User: The target is a redoxin family protein from Actinomycetes, and the binder is a 74-residue minibinder.
Target sequence: MSLRAVSTLVAGAVLVLTGCSTGVADGDSEGSEGSTGDGSTGSVATPPETDLAFTAETLDGSPFDGETLAGRPAVLWFWAPWCPTCRAQAPGVSRLAEQYDGQVSVVGVGGLADEGDIRDFAVQVDGPTHLIDEDGEVWRHFGVTAQSTYLVLDADGGVVAEGYLDDHVLADKVEGLVG
Starting binder sequence: NKTAEEFIKKAEKYFKENDIEMPPEDMEIFKEIAKEYSKEDEFVDIIKNGSEEEIEKLIKQAYKQVKMYLELNQ

Co-folded model of the target and the binder:
């Protein structure tokens, strides 16, 4: 998909990884050089933990404290209003939000557009807690640079999947975290 | 890719008309995003047949992606 190549283009930002196969390769190496962005590395052997210390505004205008996600599995869905893949993802995300209500936090993070366009999309997708991220603070916090991206977290904040996922793959990941 | 080139031309015009500075490095990232957008039929339809407003929103979206990438790769 187009977003995979954009993710690859930005993979140096999002993954900030120098290795292709992470757990054994140099993906976790802390260079003594000026490669300061390598602190966040993905590894198959050990899921990287993410920092949940962020704040945002929900669709309803209420403050959202990212630390409230701690203690449960979470799905963060990064989307943009002018994104066909995101529109195709929305029904599956809604179903997961309803199916796992109270067990998994499903959070949509709308970005890459003006607030009005983000809100217009969000009101059409029932289920997820919607965050309005016009300025990109939440996207940057998680190192996400492309729409239609998921970040799937276990209850301890460990990243168990990230990037584009087919609806079936996403559902299987979430089911595995609950069971 | 003709569709990506068409989108890039429309974006360059938009940036110039709105005094948006796009250094060569930024523009290279934009071009990669344009190539990715051109792989999907709905984006192609917007680029070729969309209203000026629709095309501008797509340009703005791609521009925000460029800025996000640059901020994270600084």
């Amino acid at each position: 998909m187009s977003l995979r190549a954009v993710s690859t283009l930005v993979a140096g930002a999002v993954l900030v990884l120098t290795g292709c196969s992470t757990g054994v390769a140099d993906g976790d190496s802390e260079g003594s050089e000026g490669s300061t962005g390598d602190g966040s590395t993905g590894s198959v052997a050990t899921p990287p933990e993410t920092d949940l210390a962020f704040t945002a505004e929900t669709l309803d205008g209420s403050p959202f404290d990212g630390e409230t996600l701690a203690g449960r599995p979470a799905v963060l869905w990064f989307w943009a209003p002018w994104c066909p893949t995101c529109r195709a993802q929305a029904p599956g995300v809604s179903r997961l939000a309803e199916q796992y209500d109270g067990q998994v936090s499903v959070v949509g993070v709308g970005g890459l557009a003006d607030e009005g366009d983000i809100r217009d999309f969000a009101v059409q997708v029932d289920g997820p807690t919607h965050l309005i991220d016009e300025d990109g603070e939440v996207w940057r916090h998680f190192g996400v640079t492309a729409q239609s991206t998921y970040l799937v977290l276990d209850a301890d904040g460990g990243v168990v999947a990230e990037g584009y996922l087919d609806d079936h793959v996403l559902a299987d990941k979430v089911e595995g975290l609950v069971g | 890719n003709k569709t990506a080139e068409e989108f890039i031309k429309k974006a360059e015009k938009y940036f110039k008309e709105n005094d948006i500075e796009m250094p060569p490095e930024d523009m290279e990232i934009f071009k990669e995003i344009a190539k990715e957008y051109s792989k999907e039929d709905e984006f192609v339809d917007i680029i070729k047949n969309g209203s000026e407003e629709e095309i501008e929103k797509l340009i703005k979206q791609a521009y925000k992606q460029v800025k996000m990438y640059l901020e994270l790769n600084q």
All the structures here, and every effect on binding, come out of a structure prediction model; none was measured in a laboratory. Trial 1 makes one mutation in the binder, K to E at position 60, on helix 4. What happens to the modelled interaction?

Model: It gets much weaker, so the starting design remains the running best. K60 lies near the target's D114, though it makes little contact there. With E60 the model no longer settles on a reliable placement for the binder. A likely reason is charge: K60 is positive beside a negative aspartate, while E60 would repel it.

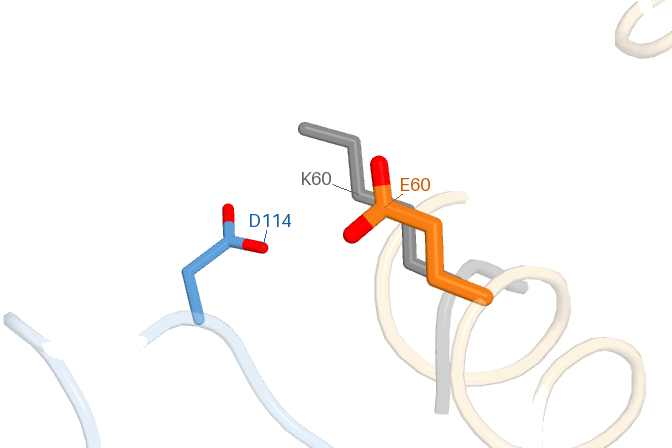
Close-up of K to E at position 60 near the target's D114, with the old side chain in gray, the new one in orange and the target in blue. These views use one predicted model apiece and draw its polar contacts as dashes; the text goes by what most predictions agree on, which may be fewer bonds.

User: Trial 2 stays on helix 4 of the binder, with L to I at position 58. How does that do?

Model: The modelled interaction gets stronger, and I58 is carried forward in the new running best. L58 only grazes the target's W82, whereas I58 rests properly against it. Nearby, the binder's E40 now also touches P84, Q61 forms an H-bond to Q147, and K64 forms one to the backbone of A113. F43 gives up its contact with P84. Isoleucine is as greasy as leucine but differently branched, and that shape may suit the tryptophan better.

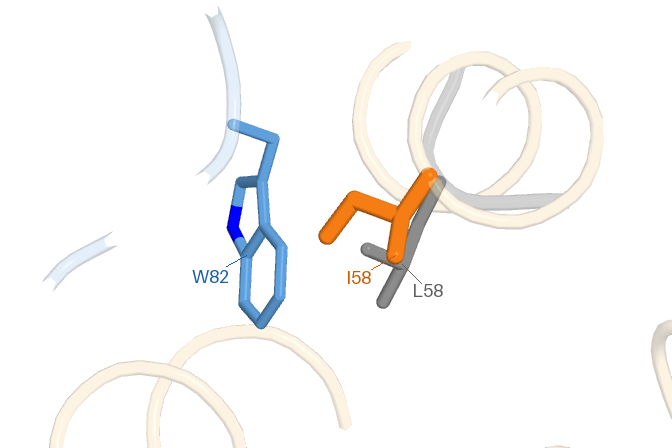
Close-up of L to I at position 58, with the target's W82.

User: Trial 3 puts a charge on the same helix: M to R at position 68. Does the target accept it?

Model: Not according to the model: the interaction becomes far weaker, and the running best keeps M68. That methionine lies against the target's G136, W139, R140 and T145. R68 abandons all four, contacting L112 and A113 instead and forming a salt bridge with D114, in a different overall pose. The new salt bridge doesn't make up for the loss. Since M68 sits beside R140, a second positive charge there is probably unwelcome.

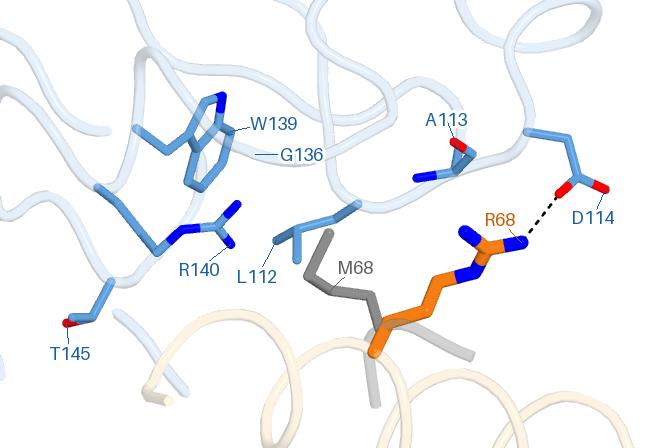
Close-up of M to R at position 68, with the target's L112, A113, D114, G136, W139, R140 and T145.

User: Trial 4 returns to position 58, now I to A. What does the smaller side chain do?

Model: It makes the modelled interaction much weaker, so I58 stays in the running best. A58 still touches W82, but the binder shifts, and two H-bonds disappear: Q61 to Q147, and K64 to the backbone of A113. Alanine is nonpolar too, so the likely problem is size, with too little side chain left to fill the space beside the tryptophan.

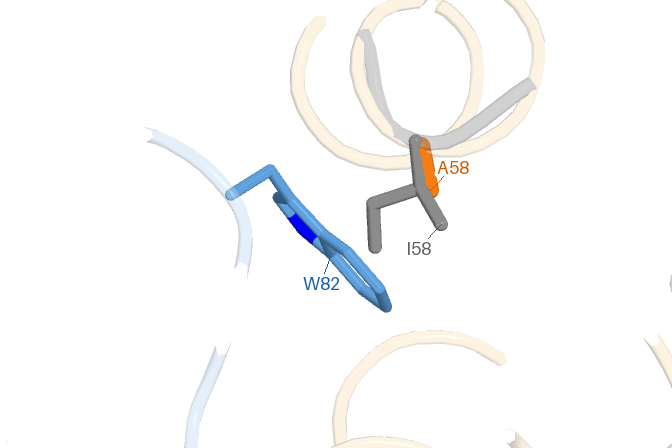
Close-up of I to A at position 58 beside the target's W82, with the old binder laid onto the new pose.

User: Trial 5 combines four mutations: I to M at position 29 and E to D at position 32, both on helix 2, plus Q to R at position 61 and N to D at position 73, both on helix 4. Where does that lead?

Model: To a far weaker modelled interaction, with no dependable pose; none of the four is kept. In the running best, I29 contacts the target's L9. Q61 touches A80, W82 and L112, with H-bonds to the backbone of W82 and to Q147. E32 and N73 have no steady contact. Q61 has the most to lose, but the mutations came together, so the blame can't be assigned.

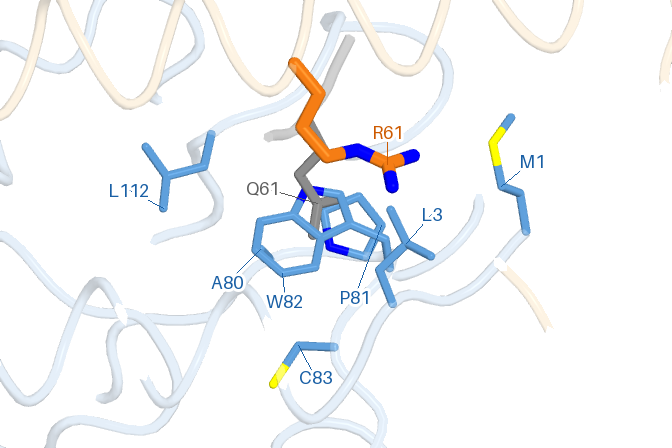
Close-up of Q to R at position 61, with the target's M1, L3, A80, P81, W82, C83 and L112.

User: Trial 6 tries a large aromatic near the end of helix 4: L to W at position 72. Is there room?

Model: Apparently not enough: the modelled interaction gets weaker, though not drastically, and L72 stays in the running best. L72 touches the target's R140, G143 and T145. W72 keeps the last two but loses R140, the pose shifts, and the binder's M68 loses its own contact with R140. The bulk of the indole is a plausible cause.

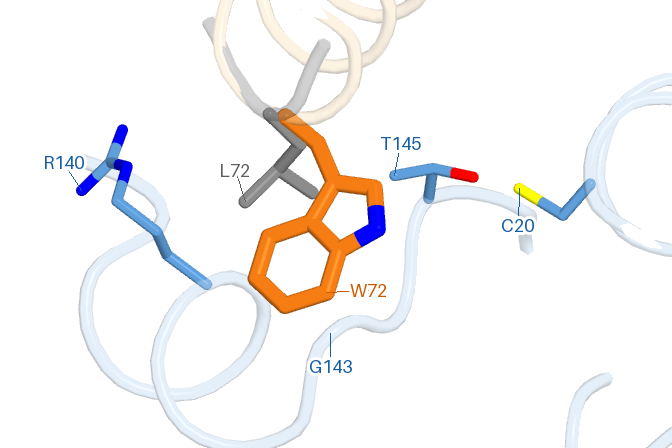
Close-up of L to W at position 72, with the target's C20, R140, G143 and T145 and the old binder laid onto the new pose.

User: Trial 7 is another set of four: Y to H at position 37 on helix 2, F to Q at position 43 on helix 3, and Q to L at position 65 and L to V at position 72 on helix 4. What comes of it?

Model: The modelled interaction is far weaker, again without a trustworthy pose, and the running best is unchanged. Y37 and F43 both lie against the target's W82. Q65 touches L112 and forms an H-bond to the backbone of T145, while L72 covers R140, G143 and T145. All four positions do work at the interface, so this trial can't say which change hurts most.

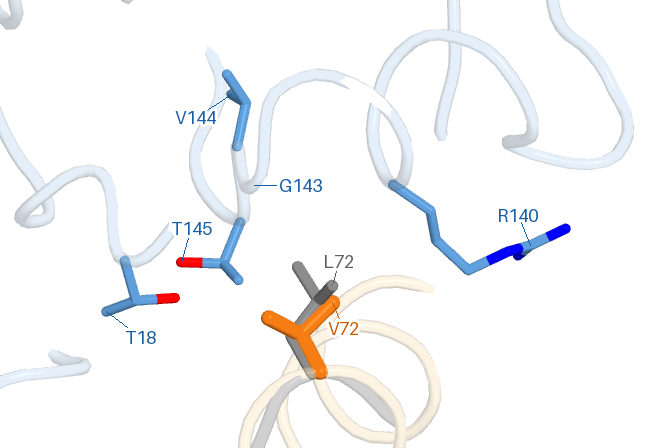
Close-up of L to V at position 72, with the target's T18, R140, G143, V144 and T145 and the variant laid onto the earlier pose.

User: Trial 8 mutates a loop residue of the binder, E to Y at position 40. What changes?

Model: The modelled interaction gets stronger, and Y40 joins the running best. Its direct partners stay the same: like E40, it touches P84 and forms an H-bond to T85. Elsewhere, E42 gains packing and an H-bond with W82, and E28 reaches L3, while Q61 loses its H-bond to Q147. An aromatic ring may simply cover the proline better than a charged chain does.

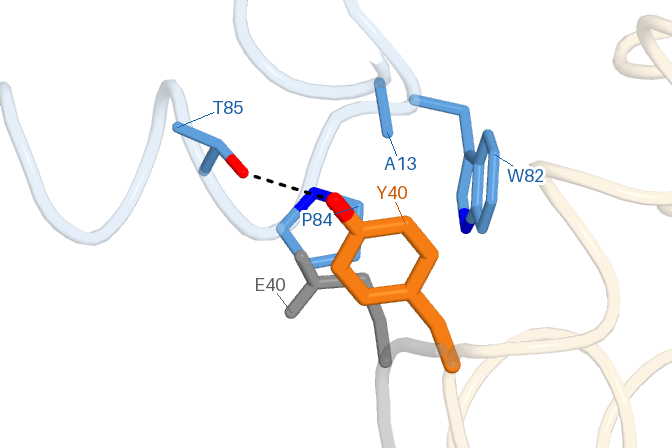
Close-up of E to Y at position 40, with the target's A13, W82, P84 and T85.

User: Trial 9 is a subtle one, Q to N at position 61 on helix 4. Does the shorter amide still serve?

Model: No, the model predicts a much weaker interaction, and Q61 stays. It touches the target's A80, W82 and L112 and forms an H-bond to the backbone of W82. N61 reaches only L112 and A113, that H-bond is gone, and the pose shifts, costing E42 its contacts with W82 as well. The chemical group is unchanged, so the missing length is the probable culprit.

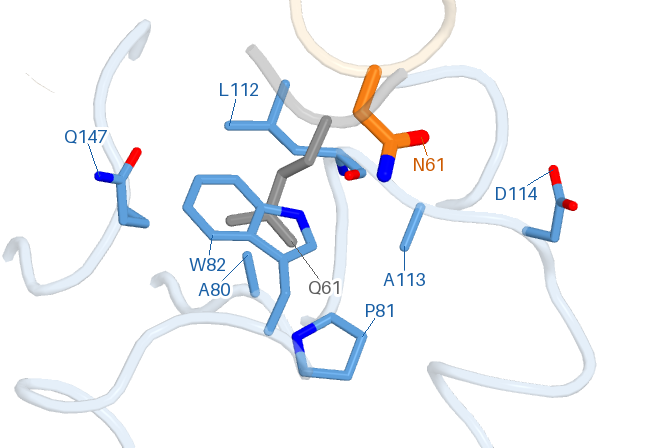
Close-up of Q to N at position 61, with the target's A80, P81, W82, L112, A113, D114 and Q147.

User: Trial 10 shortens a side chain on helix 3 of the binder: E to D at position 42. The charge is the same, so does it matter?

Model: It matters a great deal: the modelled interaction gets far weaker, and E42 remains. In the running best, E42 forms a salt bridge with the target's R87, an H-bond to W82, and contacts with W82 and P84. D42 barely meets W82 and loses the rest as the binder shifts. With the charge preserved, reach again looks decisive.

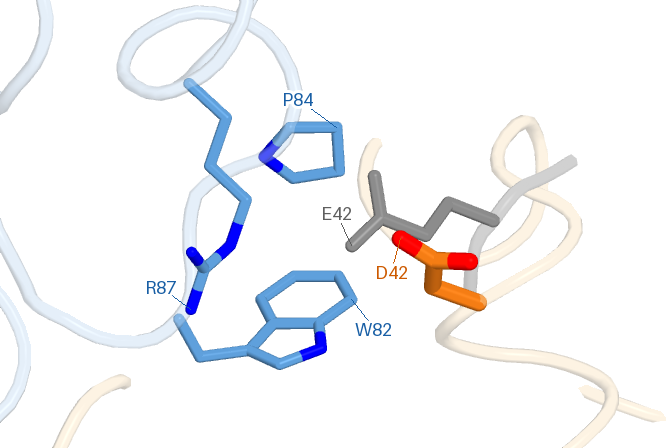
Close-up of E to D at position 42, with the target's W82, P84 and R87.

User: In trial 11 a charged residue on helix 2 is cut back, E to A at position 36. What is the effect?

Model: Almost none: the modelled interaction is about as strong as before, and the running best keeps E36. E36 lies against the target's V10, while A36 meets L17 in a shifted pose. Y69 gains an H-bond to the backbone of L9, and E28 loses L3. These small gains and losses may roughly cancel, which suggests the glutamate's charge isn't essential here.

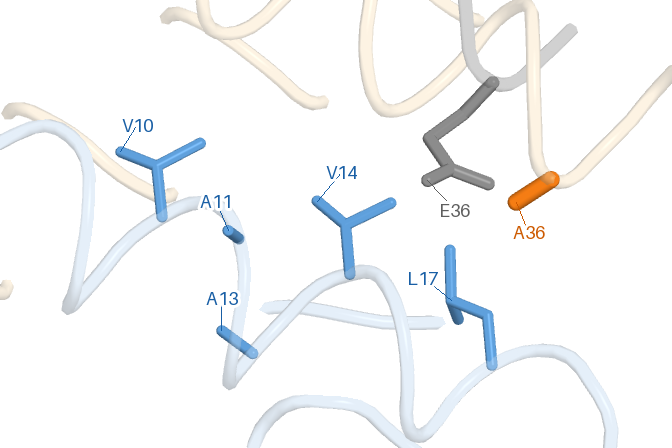
Close-up of E to A at position 36, with the target's V10, A11, A13, V14 and L17.

User: Trial 12 tests Y to H at position 37 by itself, on helix 2. How does it fare alone?

Model: Badly: the modelled interaction becomes much weaker, so Y37 stays. It rests on the target's W82, but H37 lets go and only brushes Q147. E42 loses its contacts with W82 too. K57 moves onto W82 and Y69 forms an H-bond to the backbone of L9, without making good the loss. Histidine is smaller and more polar than tyrosine, probably a poorer partner for a tryptophan.

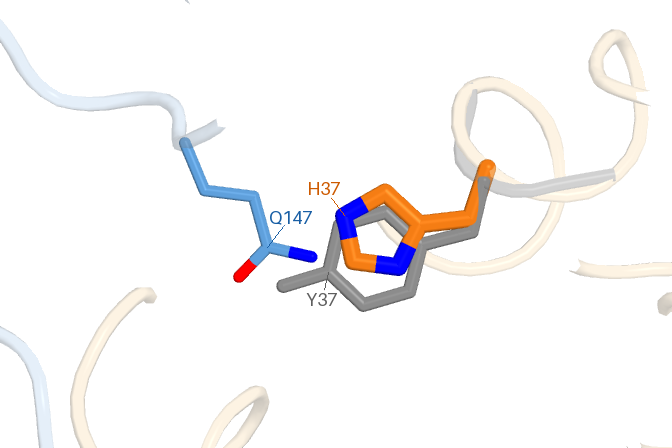
Close-up of Y to H at position 37 near the target's Q147, with the old binder laid onto the new pose.

User: Trial 13 brings four mutations: I to L at position 29 on helix 2, and Y to F at 69, L to W at 72 and N to H at 73, all on helix 4. What does the model say?

Model: It gives a far weaker interaction, and all four are dropped. I29 loses its contact with the target's V6, Y69 its contact with L9, and position 72 its contact with R140. N73 had little to lose. I46 gains W82 while E42 stops packing on it. W72 was unfavorable alone in trial 6, so it may contribute, but the shares of the other three remain unknown.

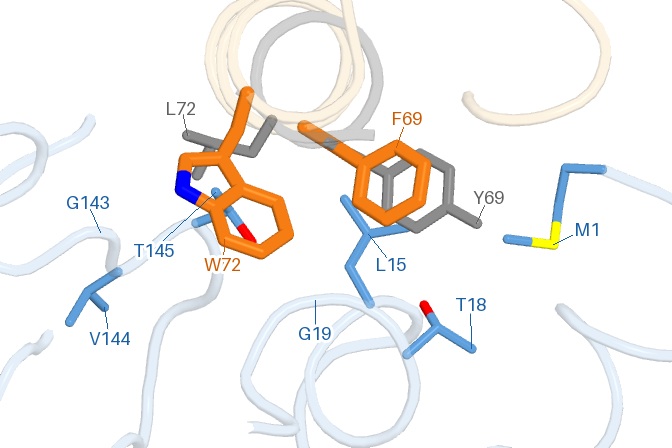
Close-up of Y to F at position 69 and L to W at position 72, with the target's M1, L15, T18, G19, G143, V144 and T145.

User: Trial 14 also has four: V to A at position 44 on helix 3, S to T at 51 in a loop, and M to I at 68 and E to D at 71 on helix 4. What is the result?

Model: The modelled interaction gets stronger, and all four enter the running best together. A44 and T51 have no steady contact with the target, as before. I68 keeps W139, R140 and T145 but drops G136. D71 keeps the salt bridge with R140 and now packs on it too. I46 gains W82, and K64 forms an H-bond to the backbone of E134. The compact pair at 68 and 71 may suit the surface around R140, but no trial separates the four.

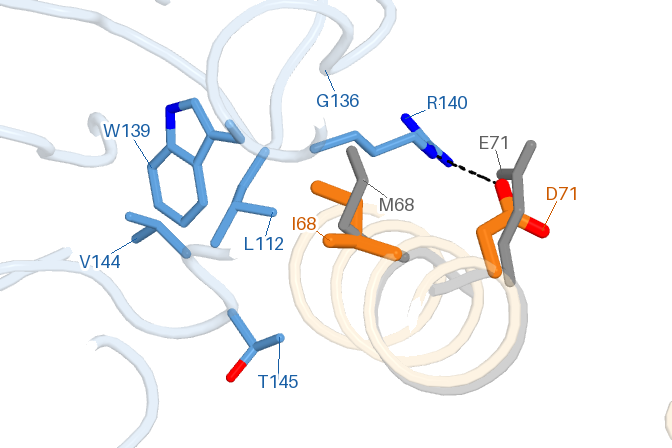
Close-up of M to I at position 68 and E to D at position 71, with the target's L112, G136, W139, R140, V144 and T145.

User: Trial 15 goes back to position 72 with L to F. Does a smaller aromatic work there?

Model: The modelled interaction gets weaker, and L72 stays. F72 keeps R140 and G143 and even adds T145, while E42 regains packing on W82. The listed contacts therefore don't explain the drop. As with tryptophan, the extra bulk may fit poorly.

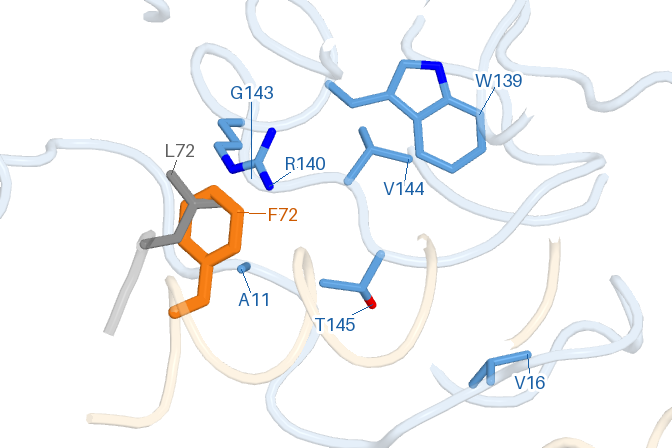
Close-up of L to F at position 72, with the target's A11, V16, W139, R140, G143, V144 and T145.

User: Which design is the overall best, and what does it carry?

Model: It is the design from trial 14, with I58, Y40, A44, T51, I68 and D71. Its modelled interaction is far stronger than the starting design's, and the predicted pose is confident.
Final binder sequence: NKTAEEFIKKAEKYFKENDIEMPPEDMEIFKEIAKEYSKYDEFADIIKNGTEEEIEKIIKQAYKQVKIYLDLNQ

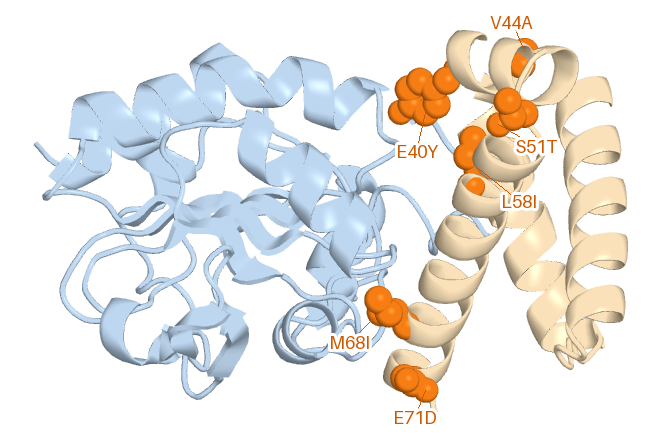
The whole final complex, with the target in pale blue, the binder in pale orange and the side chains that differ from the start as orange spheres.

User: So what does this target want from a binder?

Model: Above all, the predictions favor a close, mostly greasy cover over the target's W82. Y37, F43, I46 and I58 supply it: keep an aromatic like tyrosine at 37 rather than histidine, and isoleucine at 58 rather than leucine or alanine. Q61 needs its full length to reach the backbone of W82, and E42 needs its length for R87. At 40, tyrosine is favored over glutamate beside P84 and T85.

Charge should complement the target. K57 and K60 face D117 and D114, and a negative residue at 60 is predicted to be costly. An acid at 71 pairs with R140; aspartate serves there, though its own benefit is unproven. Position 68 wants an uncharged, greasy side chain, not arginine; isoleucine looks good but was only tried in a group. At 72, leucine is favored over bulky aromatics. K64 and Q65 add H-bonds to the target's backbone, though neither was tested alone. Position 36 looks tolerant, so it is a freer place to vary.